# Reading the GroES surface with an antibody

The site on the bacterial co-chaperonin GroES poses a problem of mixed chemistry. Acidic and basic side chains lie close together, among hydrophobic patches and exposed backbone. Covering such a surface means displacing water from groups with very different needs.

Target sequence: MAVKLQPLADWVVAEQEEAITKTASGIYLPDKAAEKPKVAKVLATGPGKVGDDNERIPVSVKVGDRIVYKSYSTTELKIDGTEYILVKEEDILATVK

Starting antibody Fv: VH: EVQLVQSGAEVKKPGSSVKVSCKASGYTSELARVSWVRQAPGQGLEWMGEIGTPKGTTYYAQKFQGRVTITADESTSTAYMELSSLRSEDTAVYYCAREDYLIQEGLYWGQGTLVTVSS VL: NFMLTQPHSVSESPGKTVTISCTRSSGDFRSYNVQWYQQRPGSAPTTVIYQDDERPSGVPDRFSGSIDSSSNSASLTISGLKTEDEADYYCQSYANILDLRVFGGGTKLTVL

Folding the sequences together gives this model.
């Protein structure tokens, strides 16, 4: 079961994966201070924010994408036992291709 | 490349349950999603549900909610799909399909498991 | 929710180009990834396109994917058709929020 969430503006709803600290070969990813980027699968996208000319600027990621994002900039939400994150488009660093 | 090997064909009576396994081998990562998709004879593909590993989050198609249970055992890199209260309409080939998070090339498919439900 | 509609069958001669459509009944296809799967008779499906237009390793570049926003449809295009391309082809996309994969009904491609 899942609840339909429709994010507003340039928000994106995603399901967070674990942080990746090493590859299958055992090579550790570079370790910086305390923050490591996190990865999530996009479950829903907002319609985009309204720009200066009163036109919508579509969100650049799609449902089904895997994204790398700034973990400290997210809002966590738990609905019916399932944990979701909301993240603004500006805090999305990359998609995994 | 990752290889998915599914358990063998099964013949079941109506009202019973079946549990199909899907073992991943070769190069794999911790982060994956495993879908279960079935195909009745002469019919198309029908998504049943999915599990994300290692977290264990499950998603089920509404049609199968309450009859299907999807699980995973990370120590053996094996996912399972159990379908209960079987009827003749459940006769199908059951596929697992795995999407690796670090090796993004879409779904890799298992060979399929024929489940025949007959009285 | 929504449906993905494919033609039941298409046919074309070797060496020619065929396009298989996949029309989404609701929700803007530009917001959802689409995958395409090939299934030869008696075999498991294999992925030929993921994330709209990406090819897995080993899939020849004569397979391509696209999305047409005006018709709200995705297309799989196969150029230089070979007899080995004779198969069933399925599109697959996603419902909003539910991470539900939805398959089209499939298209039987005959190469004559």
């Amino acid at each position: 079961m899942a609840v339909k969430l429709q994010p507003l503006a340039d928000w994106v709803v995603a399901e967070q994966e674990e942080a990746i600290t090493k590859t299958a070969s055992g090579i550790y990813l570079p370790d910086k201070a305390a923050e490591k980027p996190k990865v999530a699968k996009v479950l829903a996208t907002g319609p985009g924010k309204v720009g200066d000319d009163n036109e919508r600027i579509p969100v650049s990621v799609k449902v089904g994408d895997r994204i790398v994002y700034k973990s400290y900039s997210t809002t966590e939400l738990k609905i019916d036992g399932t944990e979701y994150i909301l993240v603004k488009e500006e805090d999305i660093l990359a998609t995994v291709k | 490349e990752v290889q998915l090997v599914q358990s063998g064909a099964e013949v079941k009576k109506p009202g019973s349950s079946v549990k199909v396994s899907c073992k991943a081998s070769g190069y794999t990562s911790e982060l994956a999603r495993v879908s279960w998709v079935r195909q009745a004879p002469g019919q198309g593909l029908e998504w049943m549900g999915e599990i994300g590993t290692p977290k264990g989050t499950t998603y089920y198609a509404q049609k199968f909610q309450g009859r299907v249970t999807i699980t995973a055992d990370e120590s053996t890199s094996t996912a399972y799909m159990e379908l209960s209260s079987l009827r003749s309409e459940d006769t199908a080939v059951y596929y697992c399909a795995r999407e690796d998070y670090l090796i993004q090339e879409g779904l890799y498919w298992g060979q399929g498991t024929l489940v025949t439900v007959s009285s | 929710n929504f449906m993905l509609t494919q033609p039941h069958s298409v046919s074309e001669s070797p060496g020619k180009t065929v396009t298989i459509s996949c029309t989404r009944s609701s929700g803007d296809f530009r917001s959802y990834n689409v995958q395409w799967y090939q299934q030869r008779p008696g075999s498991a499906p294999t992925t030929v396109i993921y994330q709209d237009d990406e090819r897995p390793s080993g899939v020849p570049d004569r397979f391509s994917g696209s999305i047409d926003s005006s018709s709200n449809s995705a297309s799989l295009t196969i150029s230089g058709l070979k007899t080995e391309d004779e198969a069933d082809y399925y599109c697959q996309s996603y419902a909003n929020i539910l991470d539900l994969r939805v398959f089209g009904g499939g298209t039987k491609l005959t190469v004559l």

All structures and outcomes here come from computation rather than experiment. H: and L: mark the binder's heavy and light chains, target residues have no prefix, and numbering is sequential along each chain. Each step is compared with the parent, the best design so far, and only improvements are carried forward.

## Step 1: L:N96L

In CDR-L3, L:N96 hydrogen-bonds to Q6 and rests against A44. Can the L:N96L variant out-bind the parent?

Prediction: No, it ties.

Leucine makes no lasting target contact, while H:D100 gains a backbone hydrogen bond to R66. The asparagine's contacts appear dispensable.

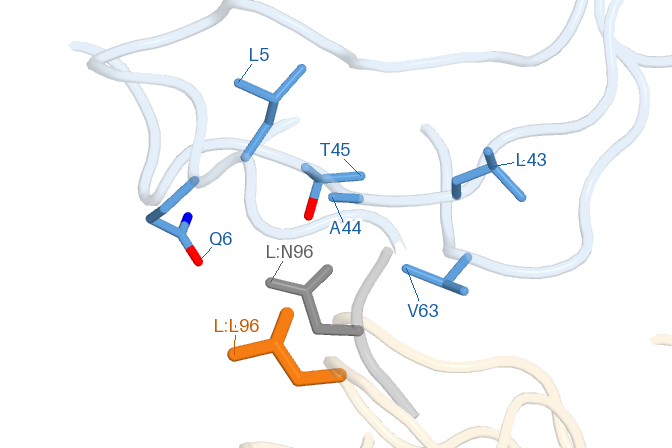
L:N96L near Q6 and A44, with the old side chain gray, the new one orange and target residues blue. Here and below, any dashes link polar atoms that lie close in one sampled model; the text counts only contacts that most of the models share.

## Step 2: H:R33K + H:Y59V

H:R33 in CDR-H1 forms salt bridges with E15 and E17, close to positive K41 and R66. H:Y59 in CDR-H2 hydrogen-bonds to E15. What is this pair of mutations likely to do to binding?

Prediction: Likely nothing.

Lysine keeps only the E15 bridge, and valine loses touch. Less crowding of positive charges may offset those losses.

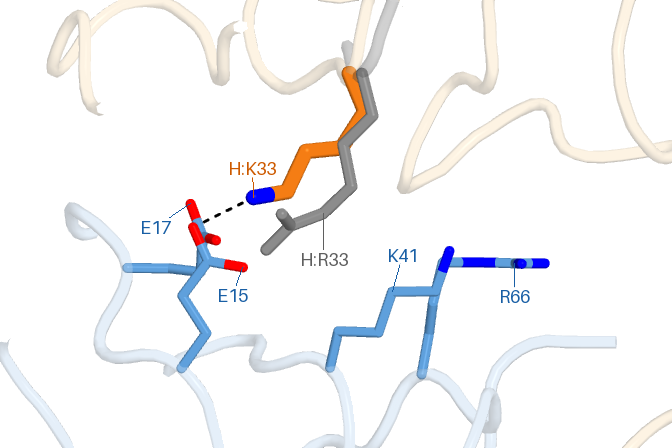
H:R33K with E15, E17, K41 and R66.

## Step 3: L:R30D

L:R30 in CDR-L1 only grazes K62. Does reversing its charge lose or gain affinity?

Prediction: Neither gain nor loss.

Aspartate also stays at the margin, probably too loosely engaged for its charge to matter. A new backbone hydrogen bond between L:Y32 and K62 brings no evident benefit.

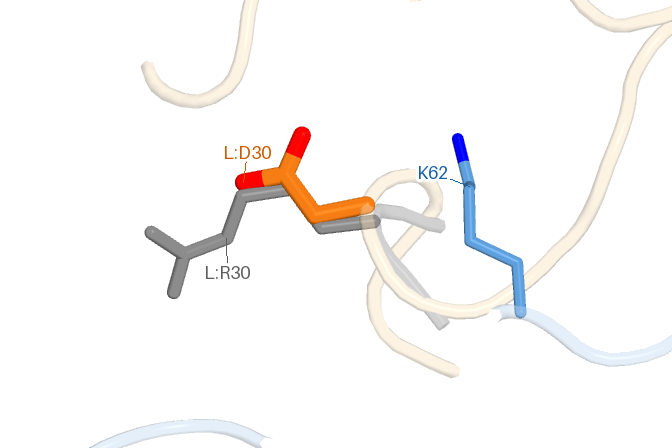
L:R30D beside K62.

## Step 4: H:K55H + L:S31Q

H:K55 in CDR-H2 forms a salt bridge with E83, and L:S31 in CDR-L1 pairs backbones with V63. After both mutations, does the binder attach better?

Prediction: No, about as before.

Histidine trades the bridge for contact with E17. Glutamine keeps the V63 bond and reaches the backbone of G46, so gains and losses may cancel.

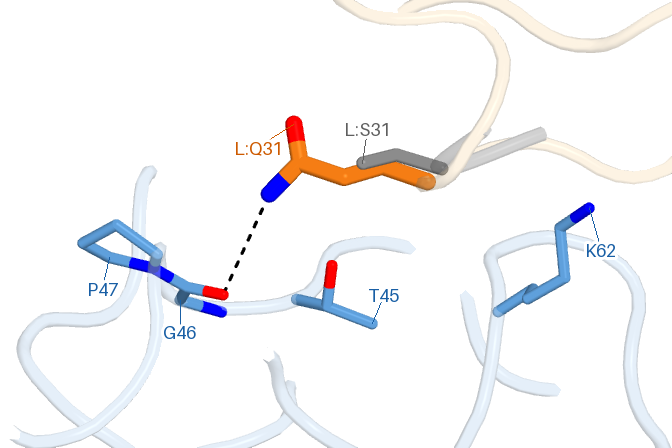
L:S31Q with T45, G46, P47 and K62.

## Step 5: L:N33W

L:N33 in CDR-L1 lies against K62, pairs backbones with V63 and hydrogen-bonds to D65. Would ordering L:N33W give a better binder?

Prediction: No, a far worse one.

The antibody can no longer be placed reliably on the target. Tryptophan is plausibly too bulky for a spot where the backbones approach so closely.

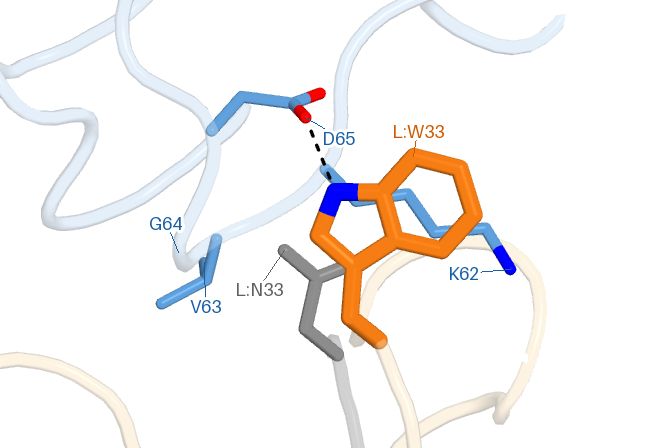
L:N33W with K62, V63, G64 and D65.

## Step 6: H:E50D + L:Y32A

H:E50 in CDR-H2 forms a salt bridge with K41, while L:Y32 in CDR-L1 covers V63. Can a variant with both shortened out-bind the parent?

Prediction: No, it falls short.

No dependable bound structure emerges. Reduced reach toward K41, lost packing on V63, or both could be responsible.

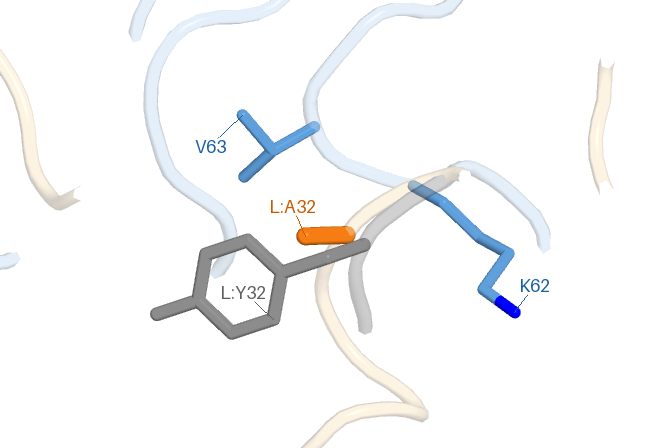
L:Y32A beside K62 and V63.

## Step 7: L:L98T

L:L98 in CDR-L3 touches A2, near the target's N-terminus. What is threonine here likely to do to binding?

Prediction: Likely enhance it.

L:L98T joins the parent. Threonine touches A2 too, so the contacts do not explain the gain. A smaller, more polar residue may simply suit this position.

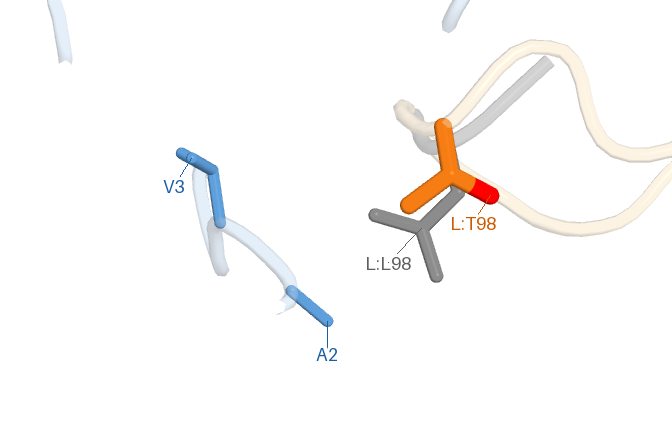
L:L98T with A2 and V3.

## Step 8: H:L102W

H:L102 in CDR-H3 leans on I20. Does the H:L102W variant lose or gain affinity?

Prediction: It gains affinity, by a large margin.

Tryptophan reaches A19, V39 and V96, and neighboring H:Y101 also meets A19. The broad ring probably spans hydrophobic surface that leucine cannot cover. This variant becomes the parent.

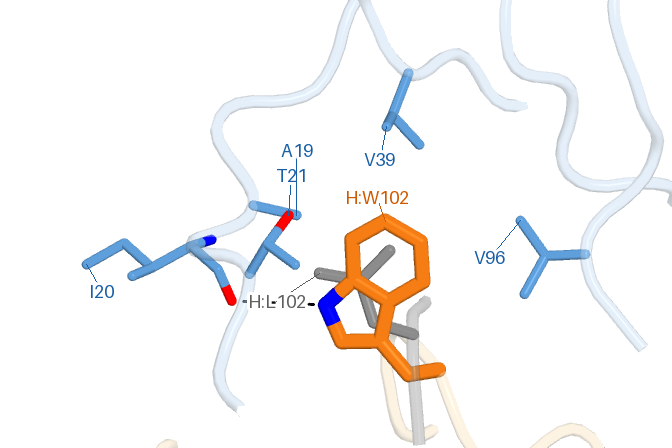
H:L102W among A19, I20, V39 and V96.

## Step 9: H:E30T + H:Y101F

H:E30 in CDR-H1 skims I20 and K22. H:Y101 in CDR-H3 contacts E17, A19 and R66, with a backbone hydrogen bond to the last. Does the double mutant attach better?

Prediction: Yes, it attaches better.

Threonine settles against I20, while phenylalanine keeps tyrosine's contacts and adds E18, I20 and V39, although H:W102 gives up A19 and V39. Lower polarity around I20 may help, but neither mutation can be credited alone. Both are carried forward.

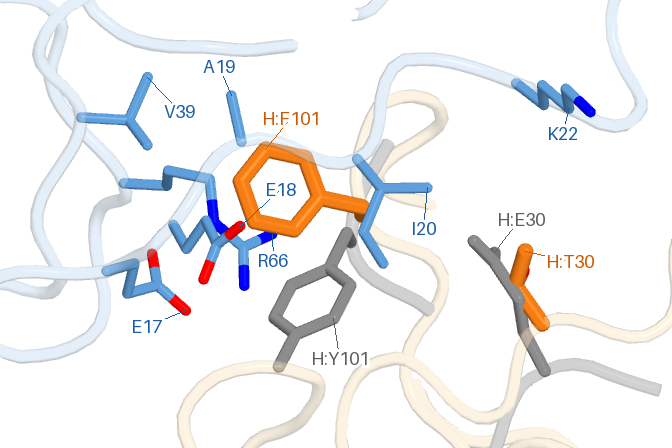
H:E30T + H:Y101F with E17, E18, A19, I20, V39 and R66.

## Step 10: L:I97M

L:I97 in CDR-L3 nestles among V3, L5, L43, A44 and Y84. Would methionine make a better binder?

Prediction: No, an equivalent one.

Methionine occupies the same patch, exchanging V3 for K4 and V13 and pairing backbones with L43. Either hydrophobic side chain seems adequate, and the parent keeps isoleucine.

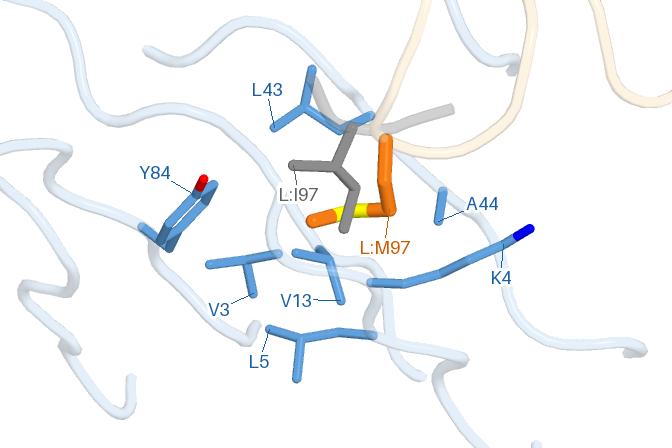
L:I97M among L5, V13, L43, A44 and Y84.

## Step 11: H:R33Y

H:R33 still bridges E15 and E17, lying against K41 and near R66. Can the H:R33Y variant out-bind the parent?

Prediction: No, it falls short.

Tyrosine hydrogen-bonds to E17 but forms no salt bridges, and the H:K55 bridge to E83 also disappears. Given lysine's tie in step 2, positive charge appears useful here.

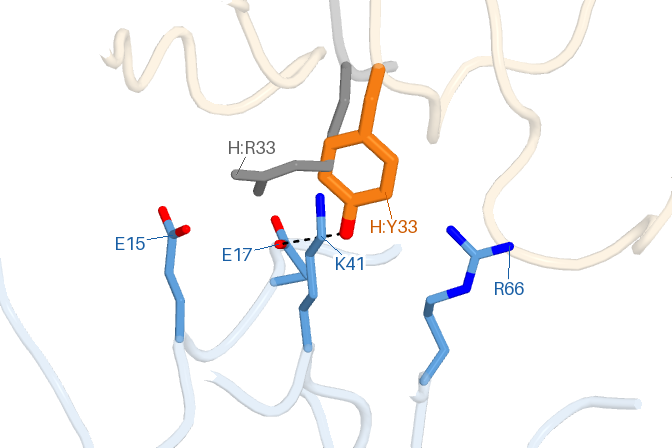
H:R33Y with E15, E17, K41 and R66.

## Step 12: H:K55A + L:I97S

H:K55 engages E83 and the backbone of Q16, while L:I97 fills the patch around L5, L43 and Y84. What are these mutations likely to do to binding?

Prediction: Likely diminish it greatly.

Alanine loses contact, serine manages only K4 and a backbone bond with L43, and the antibody shifts on the target. Lost charge pairing and lost hydrophobic burial could both contribute.

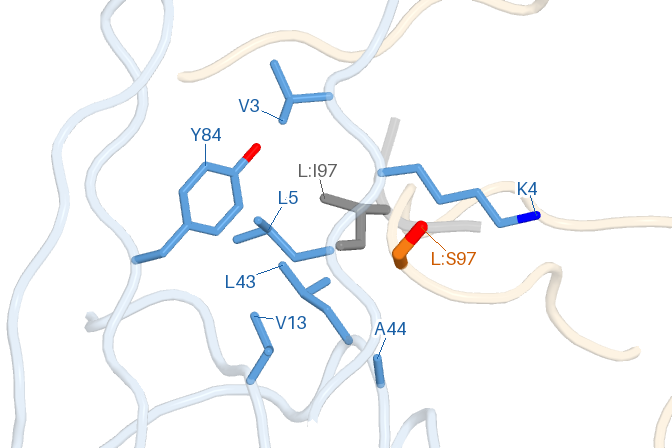
L:I97S with K4, L5, L43 and Y84.

## Step 13: H:Y59F + H:I103L

H:Y59 rests on E15 and hydrogen-bonds to it, whereas H:I103 in CDR-H3 has no persistent target partner. Does the double mutant lose or gain affinity?

Prediction: Neither gain nor loss.

Phenylalanine stays against E15 and leucine remains unengaged, suggesting that the tyrosine hydroxyl adds little.

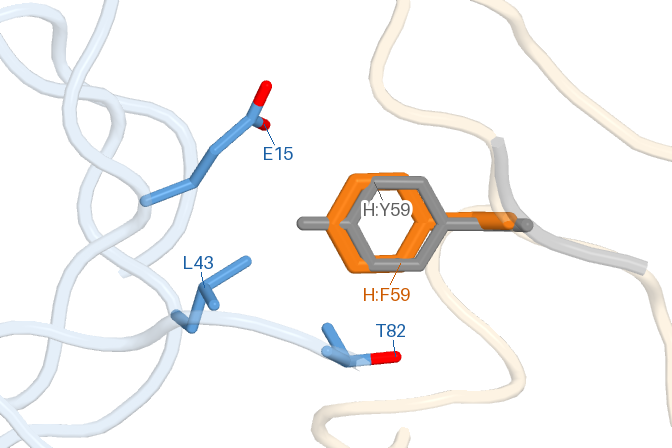
H:Y59F with E15, L43 and T82.

## Step 14: L:Y32R + L:D52K

L:Y32 covers V63, and L:D52 in CDR-L2 forms a salt bridge with K62. With both made positive, does the binder attach better?

Prediction: No, it attaches far less well.

The bound arrangement becomes uncertain. Repulsion from K62 is a reasonable suspect, as is removal of the tyrosine ring, a change shared with step 6.

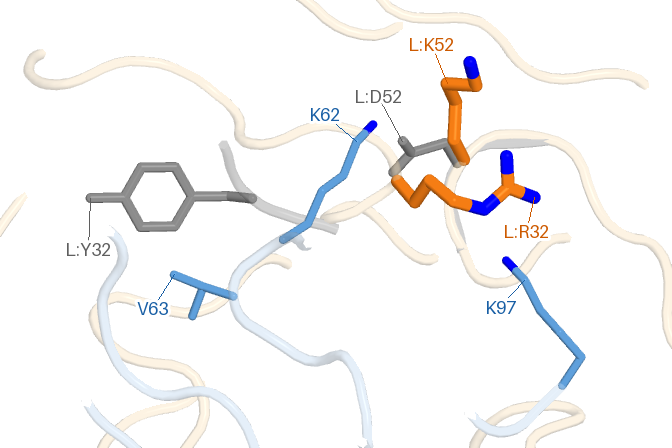
L:Y32R + L:D52K laid onto the parent's pose, with K62, V63 and K97.

## Step 15: L:S31R

L:S31 holds V63 through its backbone. Would ordering L:S31R give a better binder?

Prediction: No, an equivalent one.

Arginine keeps that bond and adds hydrogen bonding to T45. Serine, glutamine and arginine all preserve the backbone pairing, which probably matters more than the side chain.

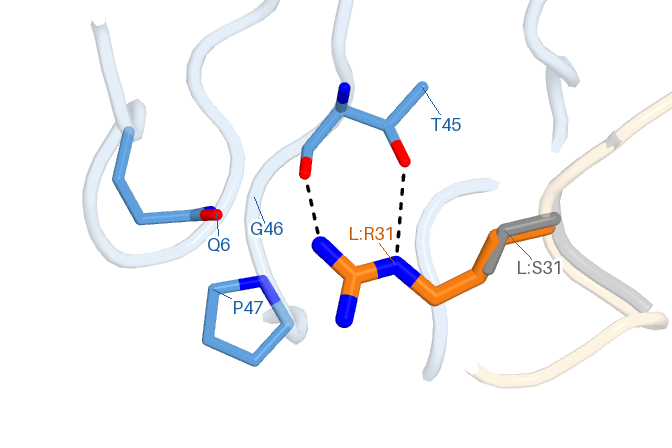
L:S31R with Q6, T45, G46 and P47.

## Step 16: H:A32K

H:A32 in CDR-H1 just brushes I20. Can the H:A32K variant out-bind the parent?

Prediction: No, it falls far short.

Lysine presses against I20, while H:F101 loses A19 and I20, and H:D100 loses its backbone bond to R66. The long, charged side chain seems to disturb the seating of CDR-H3.

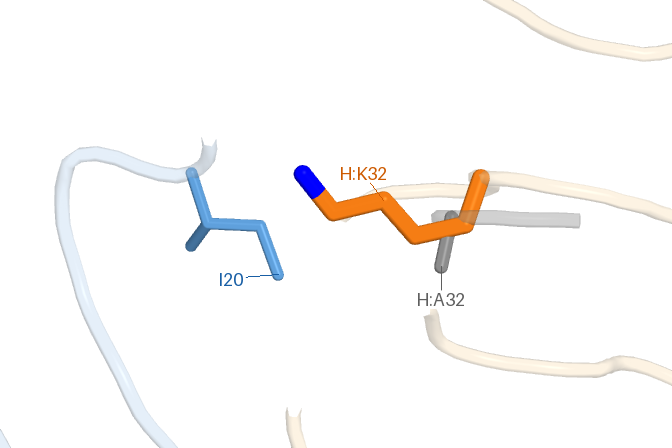
H:A32K beside I20.

## Step 17: H:K55S

H:K55 links E83 and the Q16 backbone. What is serine here likely to do to binding?

Prediction: Likely diminish it sharply.

Serine reaches neither partner, which argues that lysine's length and charge matter. Histidine's tie in step 4, in an earlier parent, may reflect its E17 contact or the accompanying mutation.

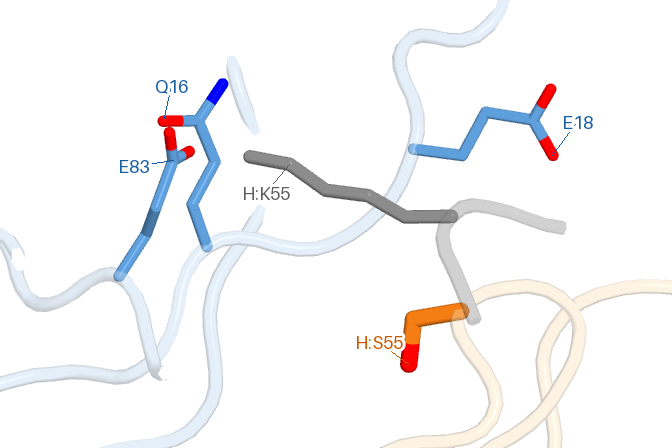
H:K55S with Q16, E18 and E83.

## Step 18: H:W102G

In this parent, H:W102 contacts L29, P37 and V96 and hydrogen-bonds to the backbone of I20. Does H:W102G lose or gain affinity?

Prediction: It loses a great deal of affinity.

Glycine scarcely reaches V96, and H:F101 loses its E17 contact and its backbone bond to R66. The ring probably both buries surface and steadies the loop.

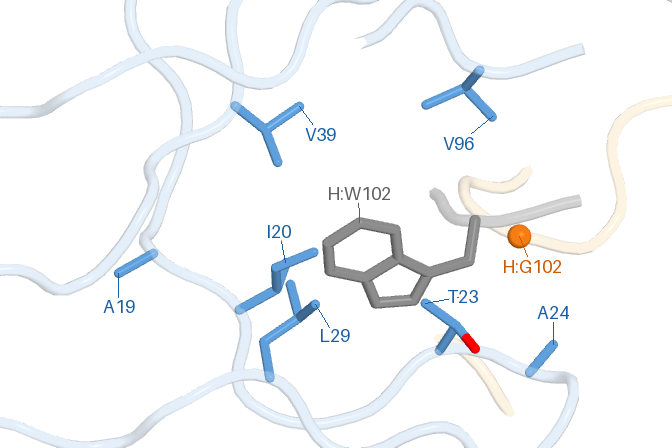
H:W102G with I20, L29, V39 and V96.

## What GroES wants from a binder

The best design comes from step 9 and carries H:E30T + H:Y101F + H:L102W + L:L98T. It is predicted to bind far better than the start, with a confidently modelled interface.

Final sequence: VH: EVQLVQSGAEVKKPGSSVKVSCKASGYTSTLARVSWVRQAPGQGLEWMGEIGTPKGTTYYAQKFQGRVTITADESTSTAYMELSSLRSEDTAVYYCAREDFWIQEGLYWGQGTLVTVSS VL: NFMLTQPHSVSESPGKTVTISCTRSSGDFRSYNVQWYQQRPGSAPTTVIYQDDERPSGVPDRFSGSIDSSSNSASLTISGLKTEDEADYYCQSYANITDLRVFGGGTKLTVL

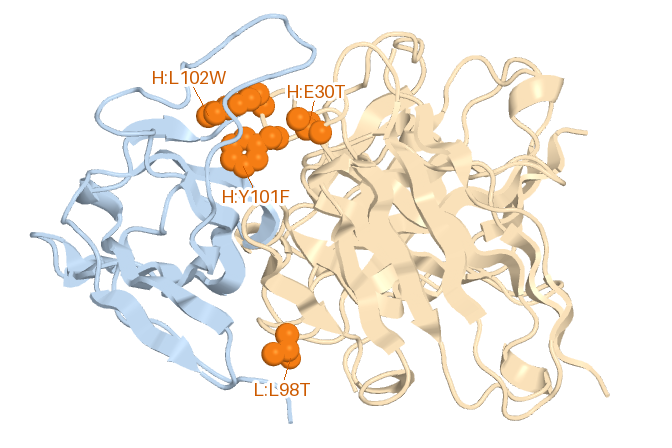
The final complex, with the target pale blue, the binder pale orange and side chains that differ from the start as orange spheres.

The predictions favor aromatic bulk in CDR-H3: tryptophan at H:102 against L29, P37 and V96, and phenylalanine at H:101, together with threonine at H:30, around I20. L:97 suits isoleucine or methionine against L5, L43 and Y84, while L:98 prefers threonine to leucine.

They also favor long, positive side chains at H:33, facing E15 and E17, and at H:55, facing E83. Along K62 to D65, they support backbone pairing through L:31 and a compact L:N33. Aromatic L:Y32 and acidic L:D52 look worth keeping, though neither is varied alone.

The changes predicted to hurt most include bulk at L:33, lysine at H:32, tiny residues at H:55 or H:102, and paired positive charges at L:32 and L:52. Extra hydrogen bonds from the L:31 side chain bring no predicted gain.